# Designing a minibinder for an Aerococcus methyltransferase domain protein

Target sequence: MKTNQYALFSEVYHQIFDQTLYQNWQNYLEDQVHSRLTHQEGLKILDMACGDGRLTLELAKAGYDVTGMDLSEEMLSIAQAEMQEAGVYVPYFQADMRSFKTETSYDLISIFCDSICYLDSLADLEATFKACYEALEKGGLLLFDIHSSYQMNCIYPDFQWVDSWDDAVFTWQSDQLRGPNTIDHLLNIFVKDEASQLYQRFEEVHQEQIWPLKNYQEALLSSGFTDIQITADFSQDKPSQKSRRLFFSCKK

Starting binder: PPFLKLDLETLLKVYELFSKYSDEEMNEYIEYIKKWPTSMLKMFLMMASLMFSRSKKMVKSGKIKKEDEEKLKYLMYWLKRIIEVIEDELKKR

The two are predicted to dock like this:
């Protein structure tokens, strides 16, 4: 069976890049299941924008009936390799969060790690909320997190990070090139080739935006969600002016 | 955003991952790499290049255990093979 062609790649990727504390999102999800759902067993969960499936896999290891969804076939190939190495089955499918349709209705949909901040417009946000609403069971939950306005407008602007070795440089620069409530992350890795003495450049650009909370609430309400709760930083507390990550918990 | 980690502990963990495979299995894996999408090839090239460069620097420093130097040299051998194969494949595309 040649189902693990990405296995070495995915484990290497995890070792050098994946420093995310996925336990925090898992703990938040479990708190919401306990406090907001009427049943606690046999839950069907959709983890949207699952990327390489690291959080999805942790949920599956914890015993949840979880499915992963992402736009990138390449990331899902990594997720499938990691699933097989762990000996845990997780169904994955490729779809766009703005327009996906499923035959399965879920008890809970998650869009974690500020993934929803990559949407380009309020229309896309509205389309995403409507697609999620249709995919949920009555009484189900939509959970997602965004960067706060404090994070986007006070912390990230002019952020610069440089890690430098004799033969490699990593840079991370974040700027508000598109104005308030937006952030552009420019990541560069330069690696020296000893034979040529030249550096090879690897670049990524990540663009995130948020809207005023009222816009999220209006879009959620117009999609049919109710009982919208907003908390901060993985807690059950209301946001403060210096909260960095906001969590929405929305009932169908 | 990603947080990049390339210290000795991490490189030795990558060594352990590579060492699970026999030389024959590694050669077969490298042949499969040639079939990957361009985006995956570029990502692996970046990762392999970083790890190779850091490992080479640590070995040249003389400041790590001899046992760890041998592990990093083993890792560097396969990383170099991966880099070369990916670079050749990208030239064709």
């Amino acid at each position: 069976m040649k189902t693990n062609q990405y296995a070495l790649f995915s484990e290497v990727y995890h070792q050098i890049f994946d420093q995310t504390l996925y336990q925090n999102w898992q703990n938040y999800l479990e708190d919401q299941v306990h406090s907001r759902l009427t049943h606690q067993e046999g839950l069907k969960i959709l983890d949207m924008a699952c990327g390489d499936g690291r959080l999805t896999l942790e949920l599956a290891k914890a015993g949840y009936d979880v499915t992963g969804m992402d736009l990138s076939e390449e990331m899902l190939s990594i997720a499938q390799a990691e699933m097989q190495e762990a000996g845990v089955y997780v169904p994955y499918f490729q779809a766009d969060m703005r327009s996906f349709k499923t035959e399965t209705s879920y008890d809970l949909i998650s869009i974690f790690c500020d993934s929803i901040c990559y949407l380009d417009s309020l229309a896309d946000l509205e389309a995403t909320f409507k697609a999620c609403y249709e995919a949920l069971e009555k009484g189900g939950l939509l959970l997602f997190d965004i960067h706060s306005s404090y994070q986007m407008n006070c912390i990230y602007p002019d952020f610069q990070w440089v890690d430098s070795w004799d033969d490699a440089v990593f840079t991370w620069q974040s700027d508000q090139l598109r104005g308030p409530n937006t952030i552009d992350h420019l990541l560069n890795i330069f690696v020296k080739d000893e034979a040529s003495q030249l550096y090879q450049r690897f670049e990524e650009v990540h663009q995130e935006q948020i809207w005023p909370l009222k816009n999220y609430q209006e879009a959620l309400l117009s999609s049919g969600f109710t009982d919208i709760q907003i908390t901060a930083d993985f807690s059950q507390d209301k946001p403060s002016q210096k909260s960095r990550r906001l969590f929405f918990s929305c009932k169908k | 955003p990603p947080f990049l980690k390339l210290d000795l502990e991490t490189l030795l963990k990558v060594y352990e991952l590579f060492s699970k495979y026999s030389d024959e299995e590694m050669n077969e894996y490298i042949e499969y790499i040639k079939k990957w999408p361009t985006s995956m090839l570029k990502m692996f090239l970046m990762m392999a290049s970083l790890m190779f460069s850091r490992s080479k620097k640590m070995v040249k420093s003389g400041k790590i255990k001899k046992e760890d130097e041998e592990k990093l040299k083993y890792l560097m051998y396969w990383l170099k093979r991966i880099i070369e194969v990916i670079e050749d494949e990208l030239k064709k595309r």

All structures and outcomes here come from computer predictions, and no affinity has been measured.

## Step 1

Problem: The binder takes threonine in place of Leu6 and tyrosines in place of Lys42 and Leu45. On the target, Leu6 touches Ile16 and Trp165, Leu45 touches Phe202, and Lys42 grazes it. What happens?

Solution: The variant ties with the start in silico and is set aside. The pose shifts: Thr6 loses steady contact, Tyr42 meets target Phe202 and Glu204, and Tyr45 meets Ile189 and Val191. Gains and losses may cancel.

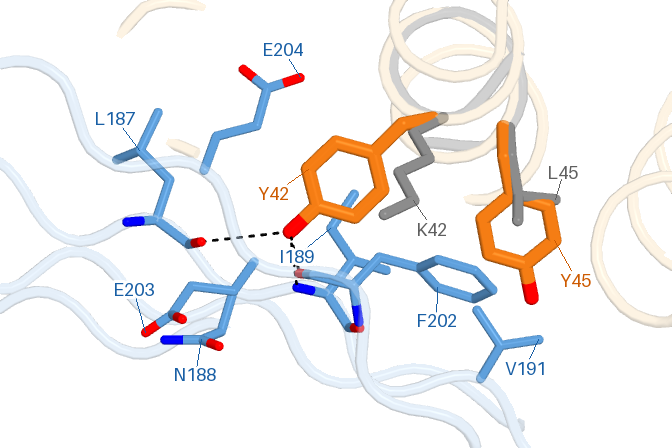
Tyrosines in place of binder Lys42 and Leu45 near target Ile189, Val191 and Phe202, with the old binder overlaid on the new pose (old side chains gray, new orange, target blue). Throughout, dashed lines are the polar contacts of just the one model drawn; only those that persist from model to model count as bonds in the text.

## Step 2

Problem: Consider phenylalanine in place of binder Leu6, beside target Ile16 and Trp165, and serine in place of Lys57, which forms a salt bridge with target Asp166. How does the pair fare?

Solution: It outperforms the start by far in silico and becomes the running best. Phe6 keeps both neighbors and reaches target Phe170, while Ser57 hydrogen-bonds to Asp166. The ring may fill this hydrophobic patch better, though either swap could be responsible.

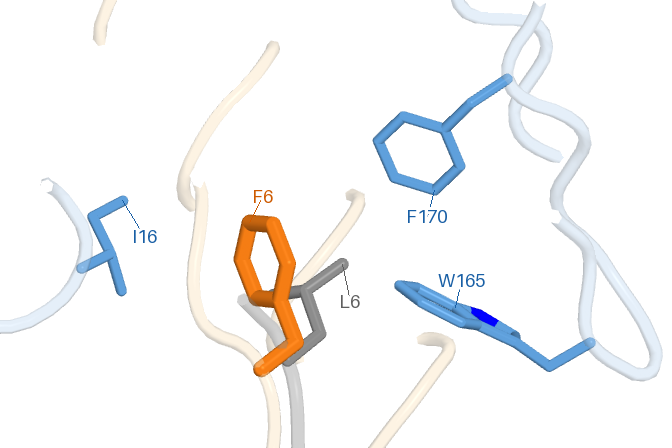
Phenylalanine in place of binder Leu6, with target Ile16, Trp165 and Phe170.

## Step 3

Problem: The binder receives glycine in place of Glu16, tryptophan in place of Phe44 and isoleucine in place of Val59. Only Phe44 steadily touches the target, at Phe9. What follows?

Solution: The trio outperforms in silico, giving a new running best. Trp44 spans target Phe9 and Val12, plausibly burying more nonpolar surface. Gly16 and Ile59 make no steady target contact but could contribute indirectly.

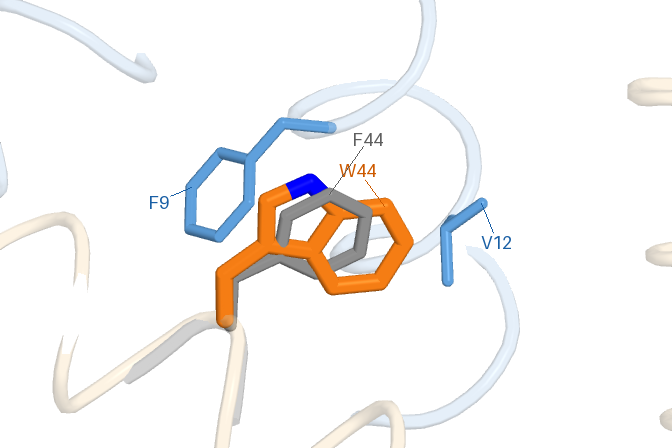
Tryptophan in place of binder Phe44, with target Phe9 and Val12.

## Step 4

Problem: Try glutamine in place of binder Tyr29, which rests on target Leu8, and leucine in place of Glu87, near the like-charged target Asp193. Does this help?

Solution: The variant underperforms badly in silico and is dropped. Gln29 hydrogen-bonds to the target backbone at Asn4 and Leu8, and Leu87 touches Phe202. However, binder Phe3 and Lys5 lose their backbone hydrogen bonds to target Asp18 and Ile16, which may outweigh those gains.

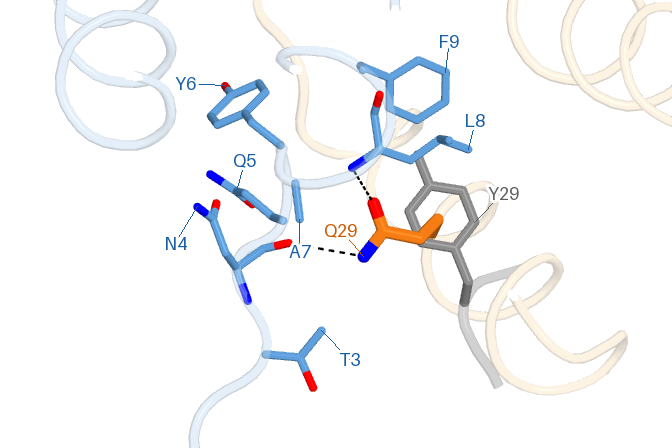
Glutamine in place of binder Tyr29, with target Asn4, Leu8 and neighbors.

## Step 5

Problem: The binder gets alanine in place of Phe3, histidine in place of Lys5 and leucine in place of Met46. Besides their backbone bonds, Phe3 and Lys5 touch target Asp18, and Phe3 touches Trp172. Met46 contacts target Ile189 and Phe202. What is the effect?

Solution: In silico, this underperforms the running best. Leu46 preserves its contacts, but Ala3 only grazes the target and His5 loses steady contact. A loosened N-terminal loop is the likely cost.

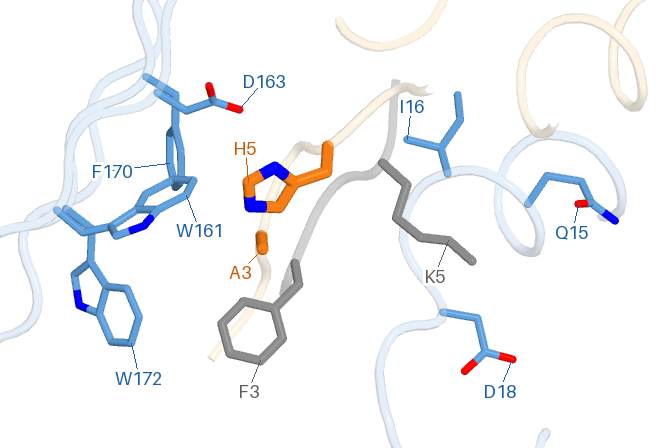
Alanine and histidine in place of binder Phe3 and Lys5, near target Ile16, Asp18 and Trp172.

## Step 6

Problem: What about tyrosine in place of binder Phe3, against target Asp18 and Trp172, with proline in place of Ser39, which hydrogen-bonds to target Glu74?

Solution: The pair underperforms in silico and is discarded. Tyr3 retains the backbone bond but trades its Trp172 contact for target Phe17. Pro39 still touches Glu74 but cannot donate a hydrogen bond. Either loss might matter.

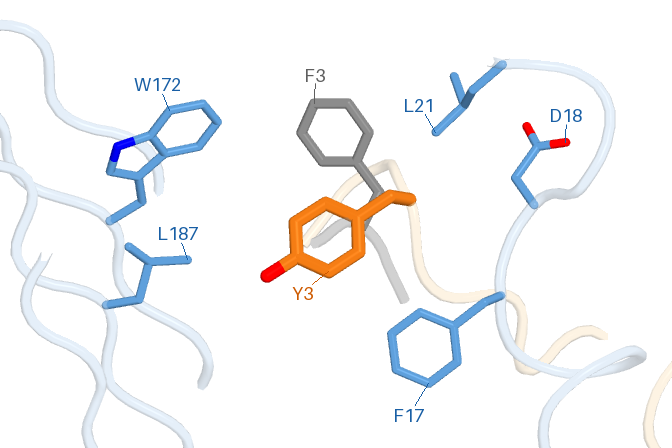
Tyrosine in place of binder Phe3, with target Phe17, Asp18 and Trp172.

## Step 7

Problem: Now put leucine in place of binder Phe6, which contacts target Ile16 and Trp165, and lysine in place of Ser57, hydrogen-bonded to target Asp166. How does this compare?

Solution: Undoing step 2 underperforms by a wide margin in silico, so Phe6 and Ser57 stay. Leu6 keeps both neighbors, Lys57 forms no salt bridge, and binder Phe3 loses its backbone bond. This supports the original pairing without separating its members.

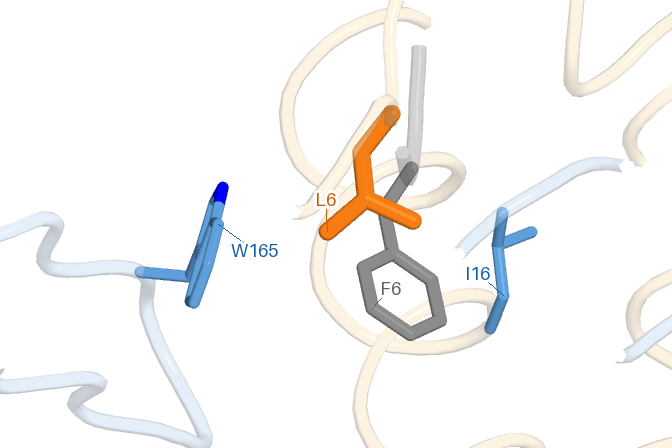
Leucine in place of binder Phe6, with target Ile16 and Trp165.

## Step 8

Problem: The binder takes phenylalanine in place of Ser53, hydrogen-bonded to target Trp165, and arginine in place of Lys56, salt-bridged to target Asp167 and Glu194. What results?

Solution: The design heavily underperforms in silico and is dropped. Phe53 touches target Trp165, Asp167, Ala168 and Val191 but forfeits the hydrogen bond, and Arg56 bridges only Asp167. Binder Phe6 also leaves Trp165, suggesting that the added bulk displaces useful contacts.

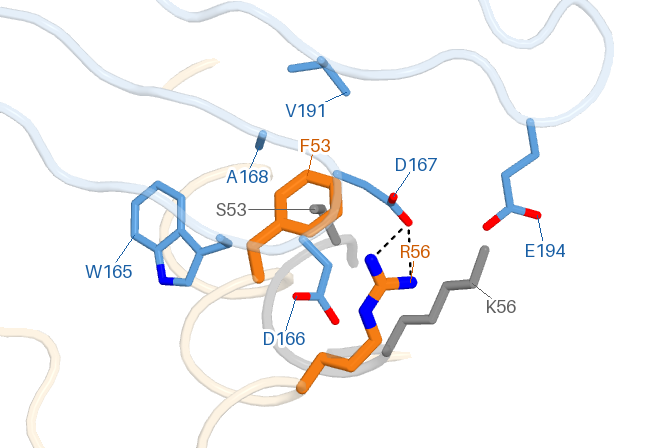
Phenylalanine and arginine in place of binder Ser53 and Lys56, near target Trp165, Asp167 and Glu194.

## Step 9

Problem: Take glutamine in place of binder Glu28, which has no steady target contact, and isoleucine in place of Leu45, against target Phe202. Does it matter?

Solution: The result is about level in silico, so the running best stands. Gln28 likewise makes no steady contact, and Ile45 still meets Phe202, apparently serving as well as leucine.

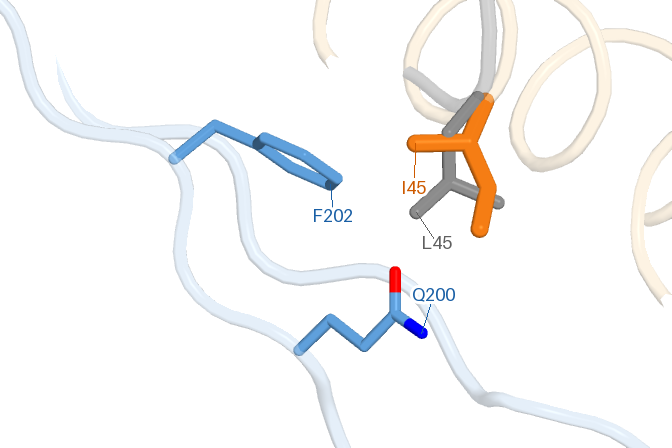
Isoleucine in place of binder Leu45, with target Gln200 and Phe202.

## Step 10

Problem: The binder receives phenylalanine in place of Met26, tyrosine in place of Trp36 and methionine in place of Leu45. On the target, Met26 touches Leu8, Leu45 touches Phe202, and Trp36 covers Gln5, Tyr6 and Phe9, hydrogen-bonding to Gln5. What is the outcome?

Solution: These swaps underperform in silico and are not kept. Phe26 retains Leu8. Tyr36 bonds to the Gln5 backbone but covers only Tyr6 and Phe9, while Met45 merely brushes Phe202. Thinner packing may be responsible.

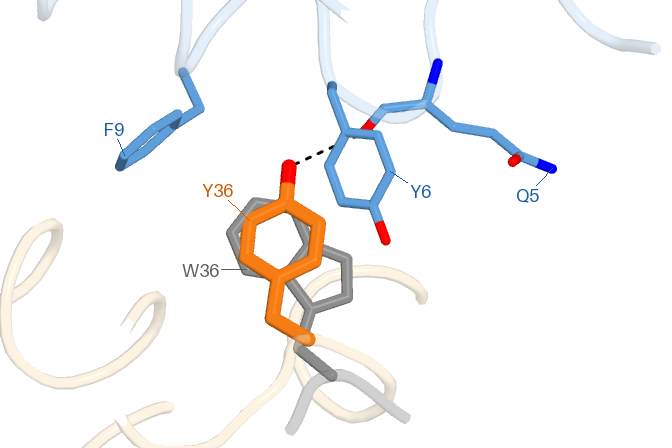
Tyrosine in place of binder Trp36, with target Gln5, Tyr6 and Phe9.

## Step 11

Problem: How does proline in place of binder Leu4, beside target Phe17, fare alongside arginine in place of Lys56, which bridges target Asp167 and Glu194?

Solution: The running best stays, since the pair underperforms in silico. Pro4 adds target Phe170 and Arg56 keeps both salt bridges, yet binder Phe3 loses its backbone bond. Proline's rigidity may reshape the loop.

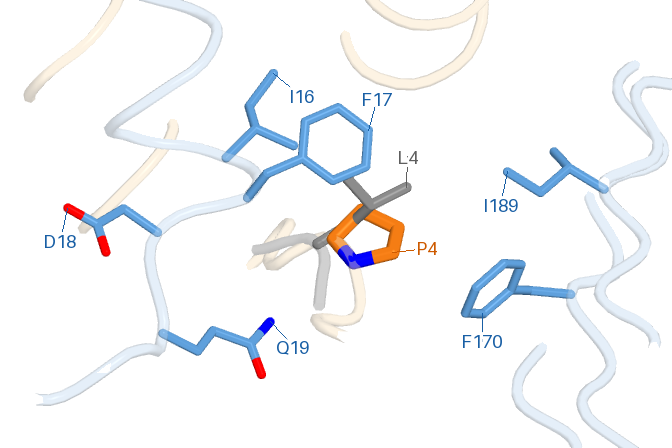
Proline in place of binder Leu4, with target Phe17, Asp18 and Phe170.

## Step 12

Problem: The binder gets phenylalanine in place of Leu4, leucine in place of Lys5 and tyrosine in place of Met46. On the target, Leu4 touches Phe17, Lys5 holds Ile16 and Asp18, and Met46 meets Ile189 and Phe202. What happens?

Solution: This variant underperforms severely in silico and is discarded. Phe4 and Tyr46 keep the same partners, but Leu5 only skims Ile16. Both backbone bonds from the binder loop disappear, a plausible cause.

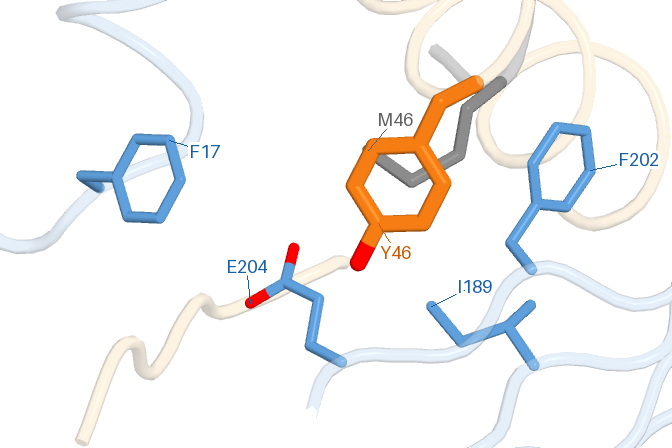
Tyrosine in place of binder Met46, with target Ile189 and Phe202.

## Step 13

Problem: Consider tyrosine in place of binder Met43, valine in place of Phe52 and histidine in place of Lys56. Met43 nestles among target Phe9, Tyr13 and Ile78, Phe52 touches target Glu194, and Lys56 bridges it and Asp167. What follows?

Solution: The trio underperforms drastically in silico and is dropped. No reliable pose emerges, so contacts cannot explain why. Crowding by tyrosine and loss of lysine's charge are only guesses.

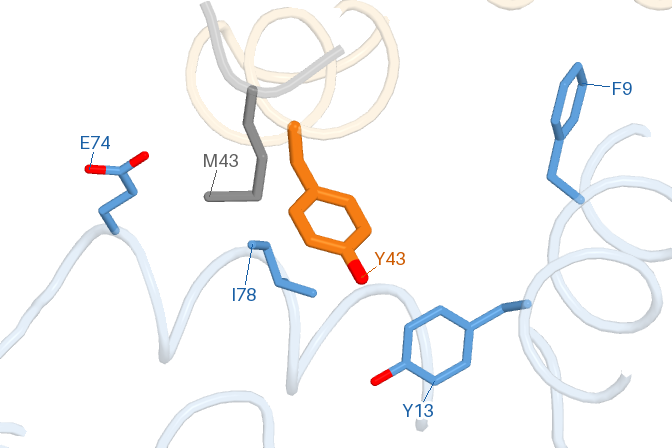
Tyrosine in place of binder Met43, with target Phe9, Tyr13, Glu74 and Ile78.

## Step 14

Problem: Try valine in place of binder Lys5, which touches target Asp18 and shares a backbone bond with Ile16, and asparagine in place of Phe52, against target Glu194. How does it compare?

Solution: It roughly matches the running best in silico and is not adopted. Val5 preserves the backbone bond, which may matter more than lysine's charge. Asn52 hardly reaches Glu194 and binder Ser57 loses its hydrogen bond, perhaps offset by a new salt bridge from binder Lys60 to target Asp166.

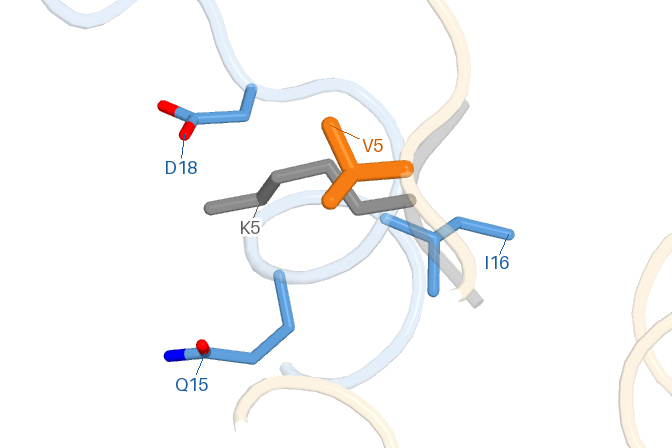
Valine in place of binder Lys5, with target Gln15, Ile16 and Asp18.

## What this target wants

The overall best comes from step 3, carrying Phe6, Gly16, Trp44, Ser57 and Ile59. It far outperforms the start in silico, with a confidently predicted interface.

Final binder: PPFLKFDLETLLKVYGLFSKYSDEEMNEYIEYIKKWPTSMLKMWLMMASLMFSRSKSMIKSGKIKKEDEEKLKYLMYWLKRIIEVIEDELKKR

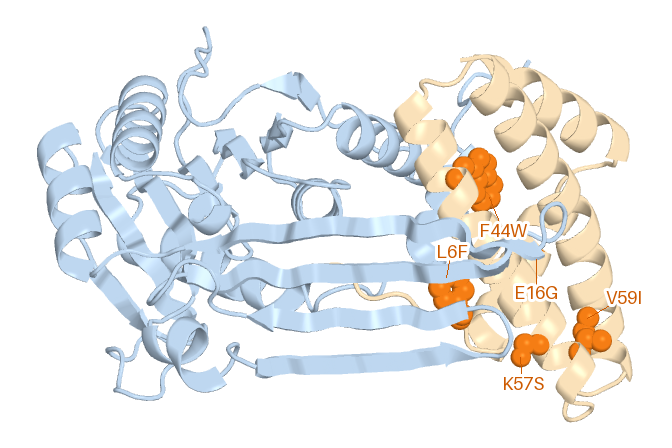
The final complex, target pale blue and binder pale orange, with changed side chains as orange spheres.

The predictions favor hydrophobic coverage of target Phe9, Val12, Tyr13 and Ile16, supplied by binder Trp36, Met40, Met43, Trp44 and Met47. Binder Met46 and Leu50 extend that coverage to the strands around target Ile189, while position 45 accepts leucine or isoleucine.

They also favor an N-terminal loop with phenylalanines at binder positions 3 and 6 and backbone hydrogen bonds to target Ile16 and Asp18. Small polar side chains suit binder positions 39, 53 and 57, and lysine at 56 complements target Asp167 and Glu194.

Because swaps came in groups, individual assignments remain inferences. The predictions argue against disturbing that loop, adding bulk at binder position 53, or giving up Tyr29 or Trp36, even when the variant gains new contacts.